A glutamate on a helix of the target, a GYD family protein from Azospirillum, sits amid the surface that this antibody Fv covers, with glutamines and a lysine nearby.

Target: MATFIMLTRLIQGTKAPPKSTDKIRQQLAEQIGQNCPDVEWRSSFAVLGPYDFLDIFTAPGIDAAMRVATTVRASGYAHTEIWGASELHPIDAAVRTSDPLAE

Starting Fv: VH: QVQLVQSGAEVKKPGASVKVSCKASGYNLKYYSTHWVRQAPGQGLEWMGWILSFTGKINYAQKVQGRVTMTADTSTSTAYMDLRSLRSDDTAVYYCARRPANTGMDVWGQGTTVTVSS VL: DIVMTQTPLSLSVTPGQPASISCKSSQSLLFFEDIYDLYWYLQKPGQPPQLLIYEASNRFSGVPDRFSGSGSGTDFTLKISRVEAEDVGIYYCMQDLQSPYTFGQGTKVEIK

Every structure here is computed, and every effect on binding is read from those models rather than measured. Numbering is sequential along each chain; antibody residues are marked VH or VL, and unmarked residues belong to the target.

## VH L52D

Problem: VH L52, in CDR-H2, only grazes A29 and E30 on the target helix. What happens with aspartate here?

Solution: Predicted binding is reduced, and the parent sequence stays. The model gives no reliable pose, but a negative charge beside E30 would probably be repelled.

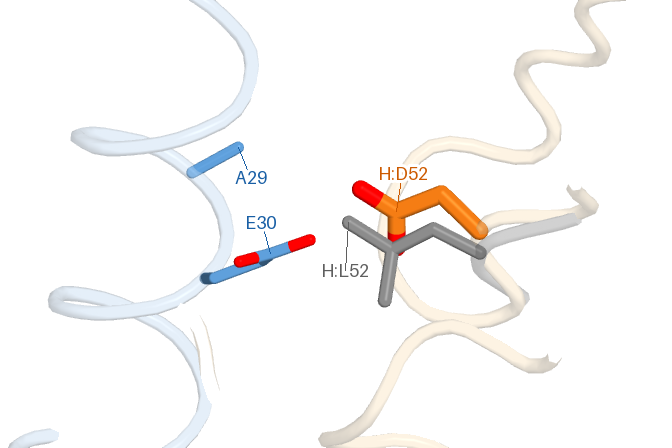
VH L52D laid onto the parent's pose near A29 and E30, with the old side chain gray, the new one orange and target residues blue. These views use one predicted model apiece and draw its polar contacts as dashes; the text counts only contacts that most of the models share.

## VL L97Y

Problem: VL L97, in CDR-L3, rests against K19. How does a larger, aromatic tyrosine fare?

Solution: The change is predicted to be neutral and is not kept. Tyrosine finds no lasting contact, which suggests that the packing against K19 is worth little.

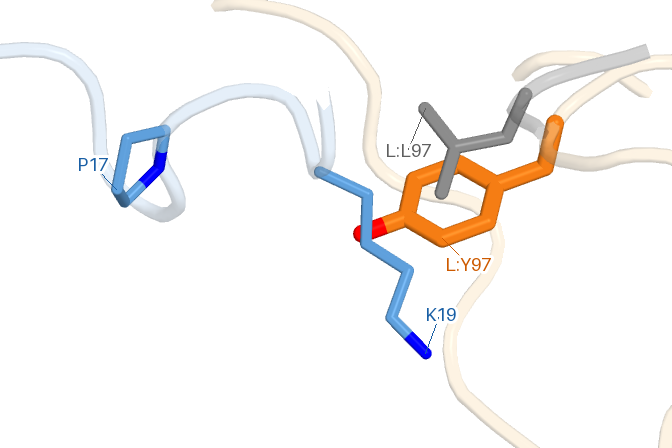
VL L97Y with target P17 and K19.

## VH S33R

Problem: VH S33, in CDR-H1, hydrogen-bonds to E30. What does arginine do opposite this acid?

Solution: The design ranks far lower and is dropped. It cannot be placed on the target with confidence. Although the charges are complementary, arginine is probably too long for a space where a small hydroxyl already reaches E30.

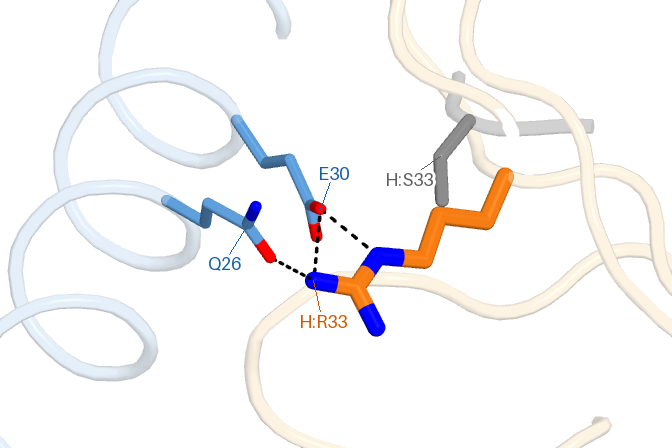
VH S33R with target Q26 and E30.

## VL D96M

Problem: VL D96, in CDR-L3, holds K23 through a salt bridge and a backbone hydrogen bond. What follows if it becomes methionine?

Solution: Predicted binding is much weaker, so aspartate stays. No dependable pose emerges. Methionine cannot pair with a charge, and it likely leaves K23 poorly compensated near the positive VH R99.

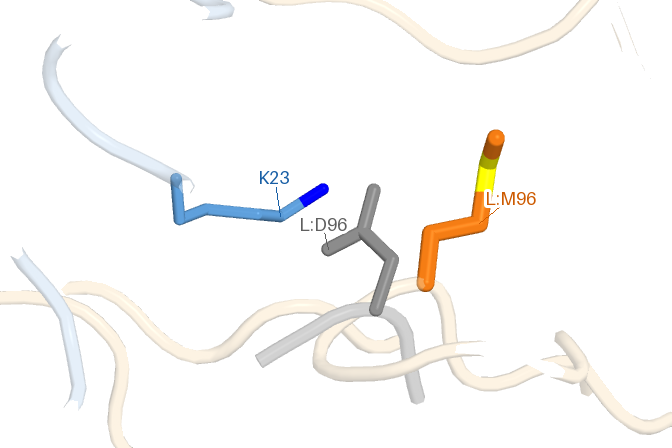
VL D96M with target K23.

## VH A101N

Problem: VH A101, in CDR-H3, lies against E30. Does a larger, polar asparagine make a difference?

Solution: Predicted binding is essentially unchanged, and alanine remains. Asparagine touches both E30 and Q31, and VH L52 settles against E30. The extra contact may only repay the cost of drawing an amide out of water.

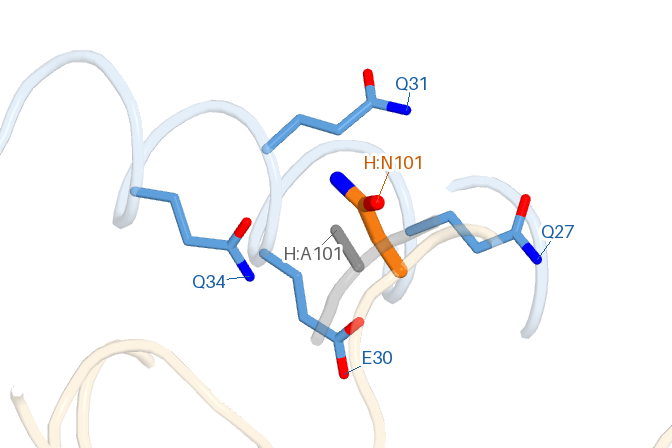
VH A101N with target Q27, E30, Q31 and Q34.

## VH F54Y

Problem: VH F54, in CDR-H2, nestles against I32 and G33 of the helix and W41 of a strand. What is the effect of tyrosine's added hydroxyl?

Solution: It is predicted to be deleterious, and phenylalanine is retained. The pose is uncertain, but this largely nonpolar patch may offer a hydroxyl neither room nor a partner.

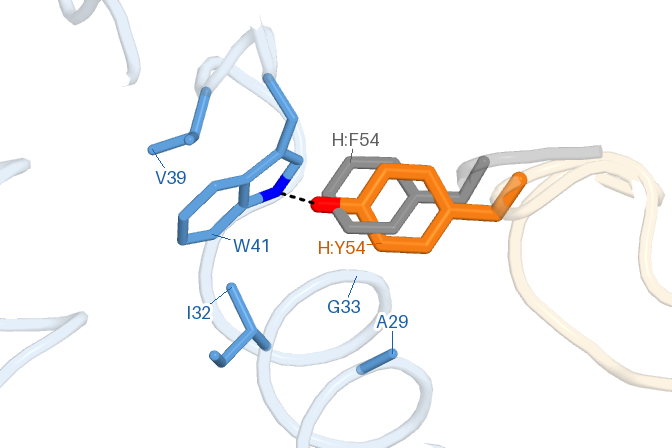
VH F54Y with target A29, I32, G33, V39 and W41.

## VH L52F

Problem: VH L52 still makes only glancing contact with A29 and E30. How does phenylalanine compare?

Solution: Predicted binding is greatly improved, and this design becomes the parent sequence. The ring packs against A29 and E30, while VH F54 gains V39 and the VH A101 backbone hydrogen-bonds to Q34. A broad nonpolar face probably fills a gap left by leucine and seats the neighbouring loops more closely.

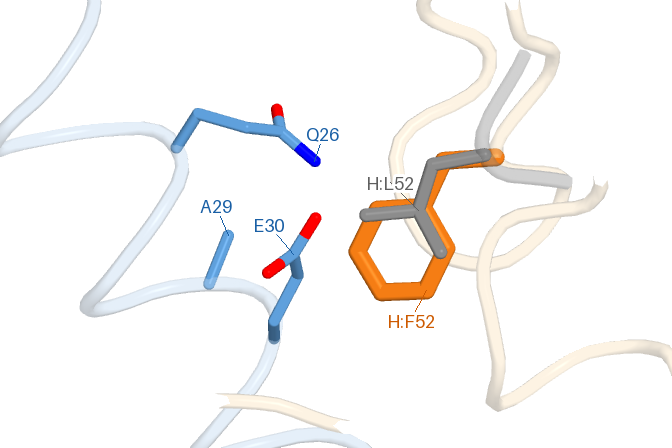
VH L52F with target Q26, A29 and E30.

## VH Y31N

Problem: VH Y31, in CDR-H1, leans on G33 and P37 and hydrogen-bonds to the P37 backbone. What comes of shrinking it to asparagine?

Solution: The modelled interface improves, and the change is carried forward. Asparagine keeps both packing contacts and bonds to the backbone of G33 instead. A short amide seems better matched than a long phenol to the backbone near the end of the helix.

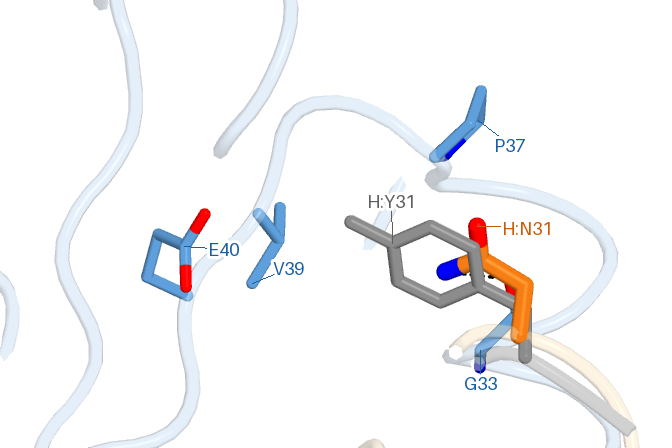
VH Y31N with target G33, P37, V39 and E40.

## VL E33D

Problem: VL E33, in CDR-L1, touches G13 and hydrogen-bonds to both the backbone and side chain of T14. Does shortening it to aspartate matter?

Solution: The design ranks level with the parent sequence, which stands. Both bonds to T14 survive, though the G13 contact goes and VL F32 leaves G76. Either acid apparently serves this target loop.

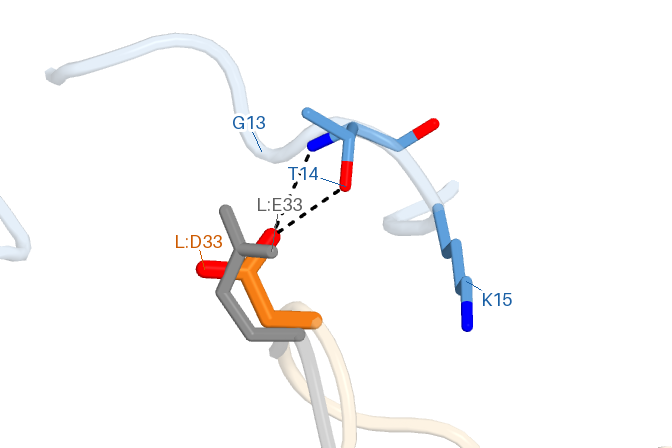
VL E33D with target G13, T14 and K15.

## VH F52L

Problem: VH F52 covers A29 and E30. With VH N31 now in place, what does a return to leucine do?

Solution: Predicted binding is weaker, so phenylalanine stays. Leucine reaches A29 alone, and VH N31 loses its packing against P37. This supports the idea that the ring both fills space over the helix and helps position its neighbours.

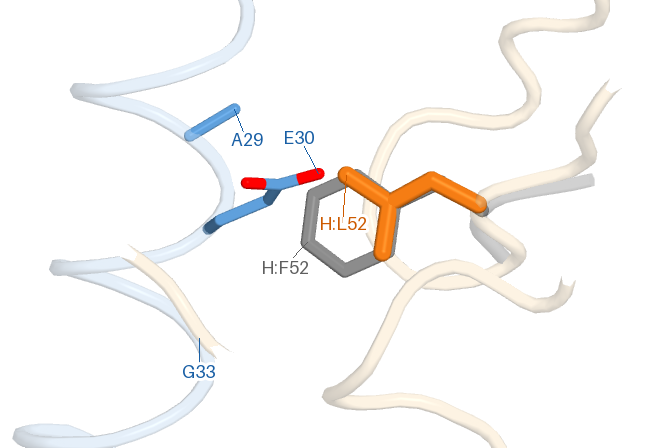
VH F52L with target A29, E30 and G33.

## VH F54W

Problem: VH F54 now contacts I32, G33, V39 and W41. How does this hydrophobic patch receive tryptophan?

Solution: The modelled interface deteriorates sharply, and the change is discarded. Tryptophan gains A29 but loses V39; VH N31 also parts from P37, and VL E33 loses its bonds to T14. The larger ring probably shifts the whole Fv. Taken with tyrosine, it suggests a site sized for phenylalanine.

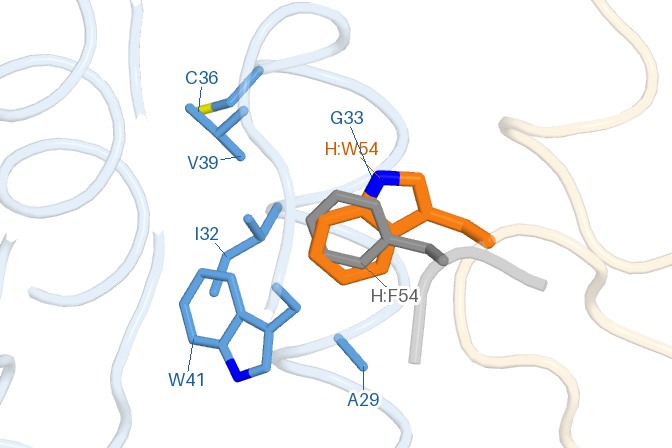
VH F54W with target A29, I32, G33, C36, V39 and W41.

## VH A101T

Problem: VH A101 sits against E30 and Q31, its backbone bonded to Q34. What does threonine do here?

Solution: This design ranks lower and is set aside. Threonine keeps those contacts and adds packing against Q34, so the contacts do not explain the result. Since asparagine is tolerated in an earlier parent, branching close to the backbone may matter more than size.

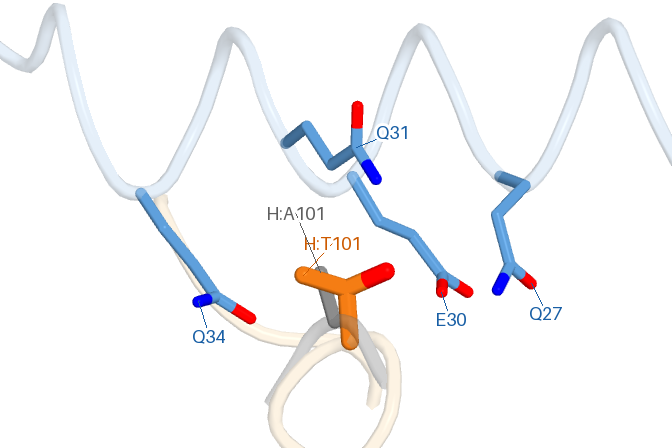
VH A101T with target Q27, E30, Q31 and Q34.

## VL Y101H

Problem: VL Y101, in CDR-L3, just brushes K23 in the parent sequence. What about the smaller ring of histidine?

Solution: Predicted binding is about the same, and tyrosine is kept. Histidine makes no persistent contact with the target, so this position appears to contribute little in the present pose.

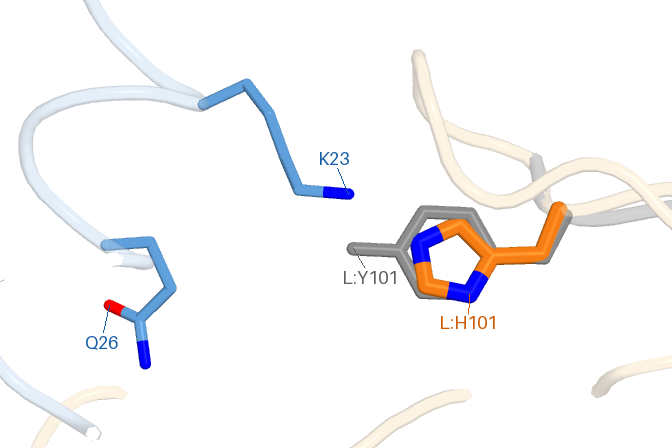
VL Y101H with target K23 and Q26.

## VH N102Q

Problem: VH N102, in CDR-H3, hydrogen-bonds to Q27. What happens when glutamine carries the same amide one carbon farther?

Solution: The ranking holds steady, and the parent sequence stays. Glutamine bonds to Y77 instead, plausibly trading one hydrogen bond for another of similar value.

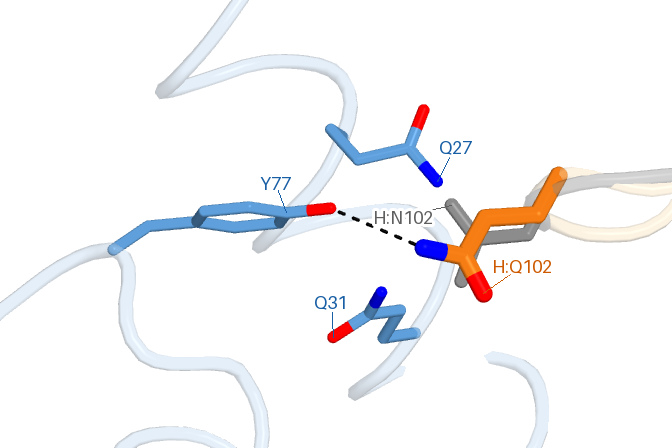
VH N102Q with target Q27, Q31 and Y77.

## VL S28T

Problem: VL S28, in CDR-L1, has no consistent target contact. Does threonine's extra methyl group register?

Solution: The predicted effect is neutral, and serine remains. Threonine merely skims K19, probably burying too little surface at this edge of the interface to count.

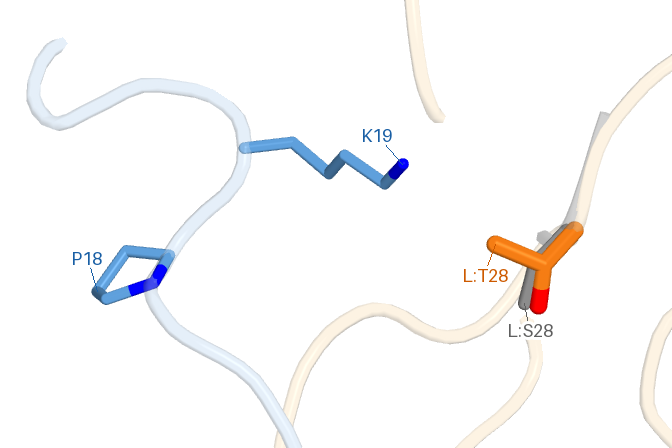
VL S28T with target P18 and K19.

## VH P100D

Problem: VH P100, in CDR-H3, scarcely reaches Q34. What results from exchanging its rigid ring for a charged aspartate?

Solution: Predicted binding is stronger, making this the new parent sequence. Aspartate hydrogen-bonds to Q34, and the VH A101 backbone gains a bond to Q27. Meanwhile VH N102 lets go of Q27, and VL D37 loses its salt bridge with K23. The new acceptor for the Q34 amide, perhaps helped by a freer backbone, seems to outweigh those losses.

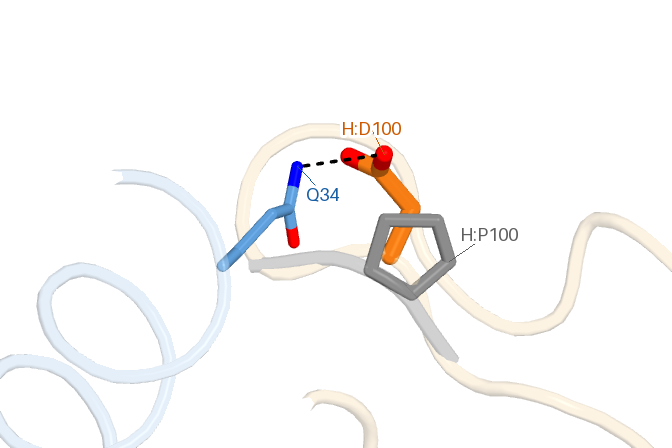
VH P100D with target Q34.

## VL L97F

Problem: VL L97 now lies at the very edge of contact with K23. How does phenylalanine do in its place?

Solution: Predicted binding is unchanged, and leucine stays. The ring touches K23 just as faintly, so its added bulk presumably finds no target surface to cover.

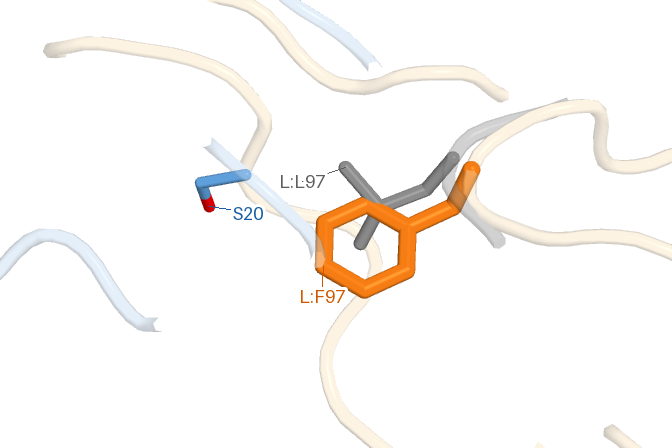
VL L97F with target S20.

## VL L97E

Problem: VL L97 has the same marginal contact with K23. What does glutamate bring near this lysine?

Solution: The design ranks alongside the parent sequence and is not adopted. Glutamate hydrogen-bonds to S20 without forming a salt bridge to K23, and VL F32 loses G76. With aromatic and acidic side chains all neutral, the position is probably largely exposed to solvent.

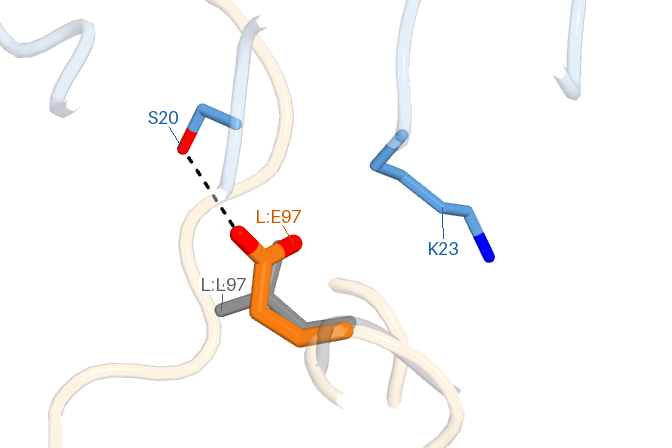
VL L97E with target S20 and K23.

## What the target wants

The best design is VH Y31N+L52F+P100D, which ranks far higher than the start and has a confidently predicted interface.

Its sequence: VH: QVQLVQSGAEVKKPGASVKVSCKASGYNLKNYSTHWVRQAPGQGLEWMGWIFSFTGKINYAQKVQGRVTMTADTSTSTAYMDLRSLRSDDTAVYYCARRDANTGMDVWGQGTTVTVSS VL: DIVMTQTPLSLSVTPGQPASISCKSSQSLLFFEDIYDLYWYLQKPGQPPQLLIYEASNRFSGVPDRFSGSGSGTDFTLKISRVEAEDVGIYYCMQDLQSPYTFGQGTKVEIK

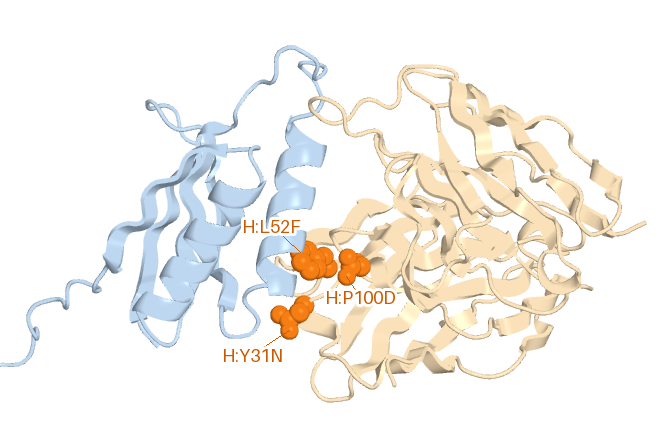
The whole final complex, with the target pale blue, the binder pale orange and the side chains of VH Y31N+L52F+P100D as orange spheres.

The predictions favor phenylalanine at two CDR-H2 positions: VH 52, over A29 and E30, and VH 54, against I32, G33, V39 and W41. Toward the end of the helix they favor short hydrogen-bonding side chains, with VH N31 meeting the G33 backbone and VH D100 meeting Q34.

They also favor keeping partners for the helix's charges. E30 pairs with the small VH S33 and with VH R99, and K23 with the acidic VL D96. VL F31 and VL F32 pack around Y77, and VH W50 against Q26, although these three, like VH R99, are never varied.

The changes tried at VL 28, 33, 97 and 101 and at VH 102 make little predicted difference. What the models disfavor is an acid or a smaller leucine at VH 52, a ring larger than phenylalanine's side chain at VH 54, arginine at VH 33, a branched threonine at VH 101, and loss of the acid at VL 96.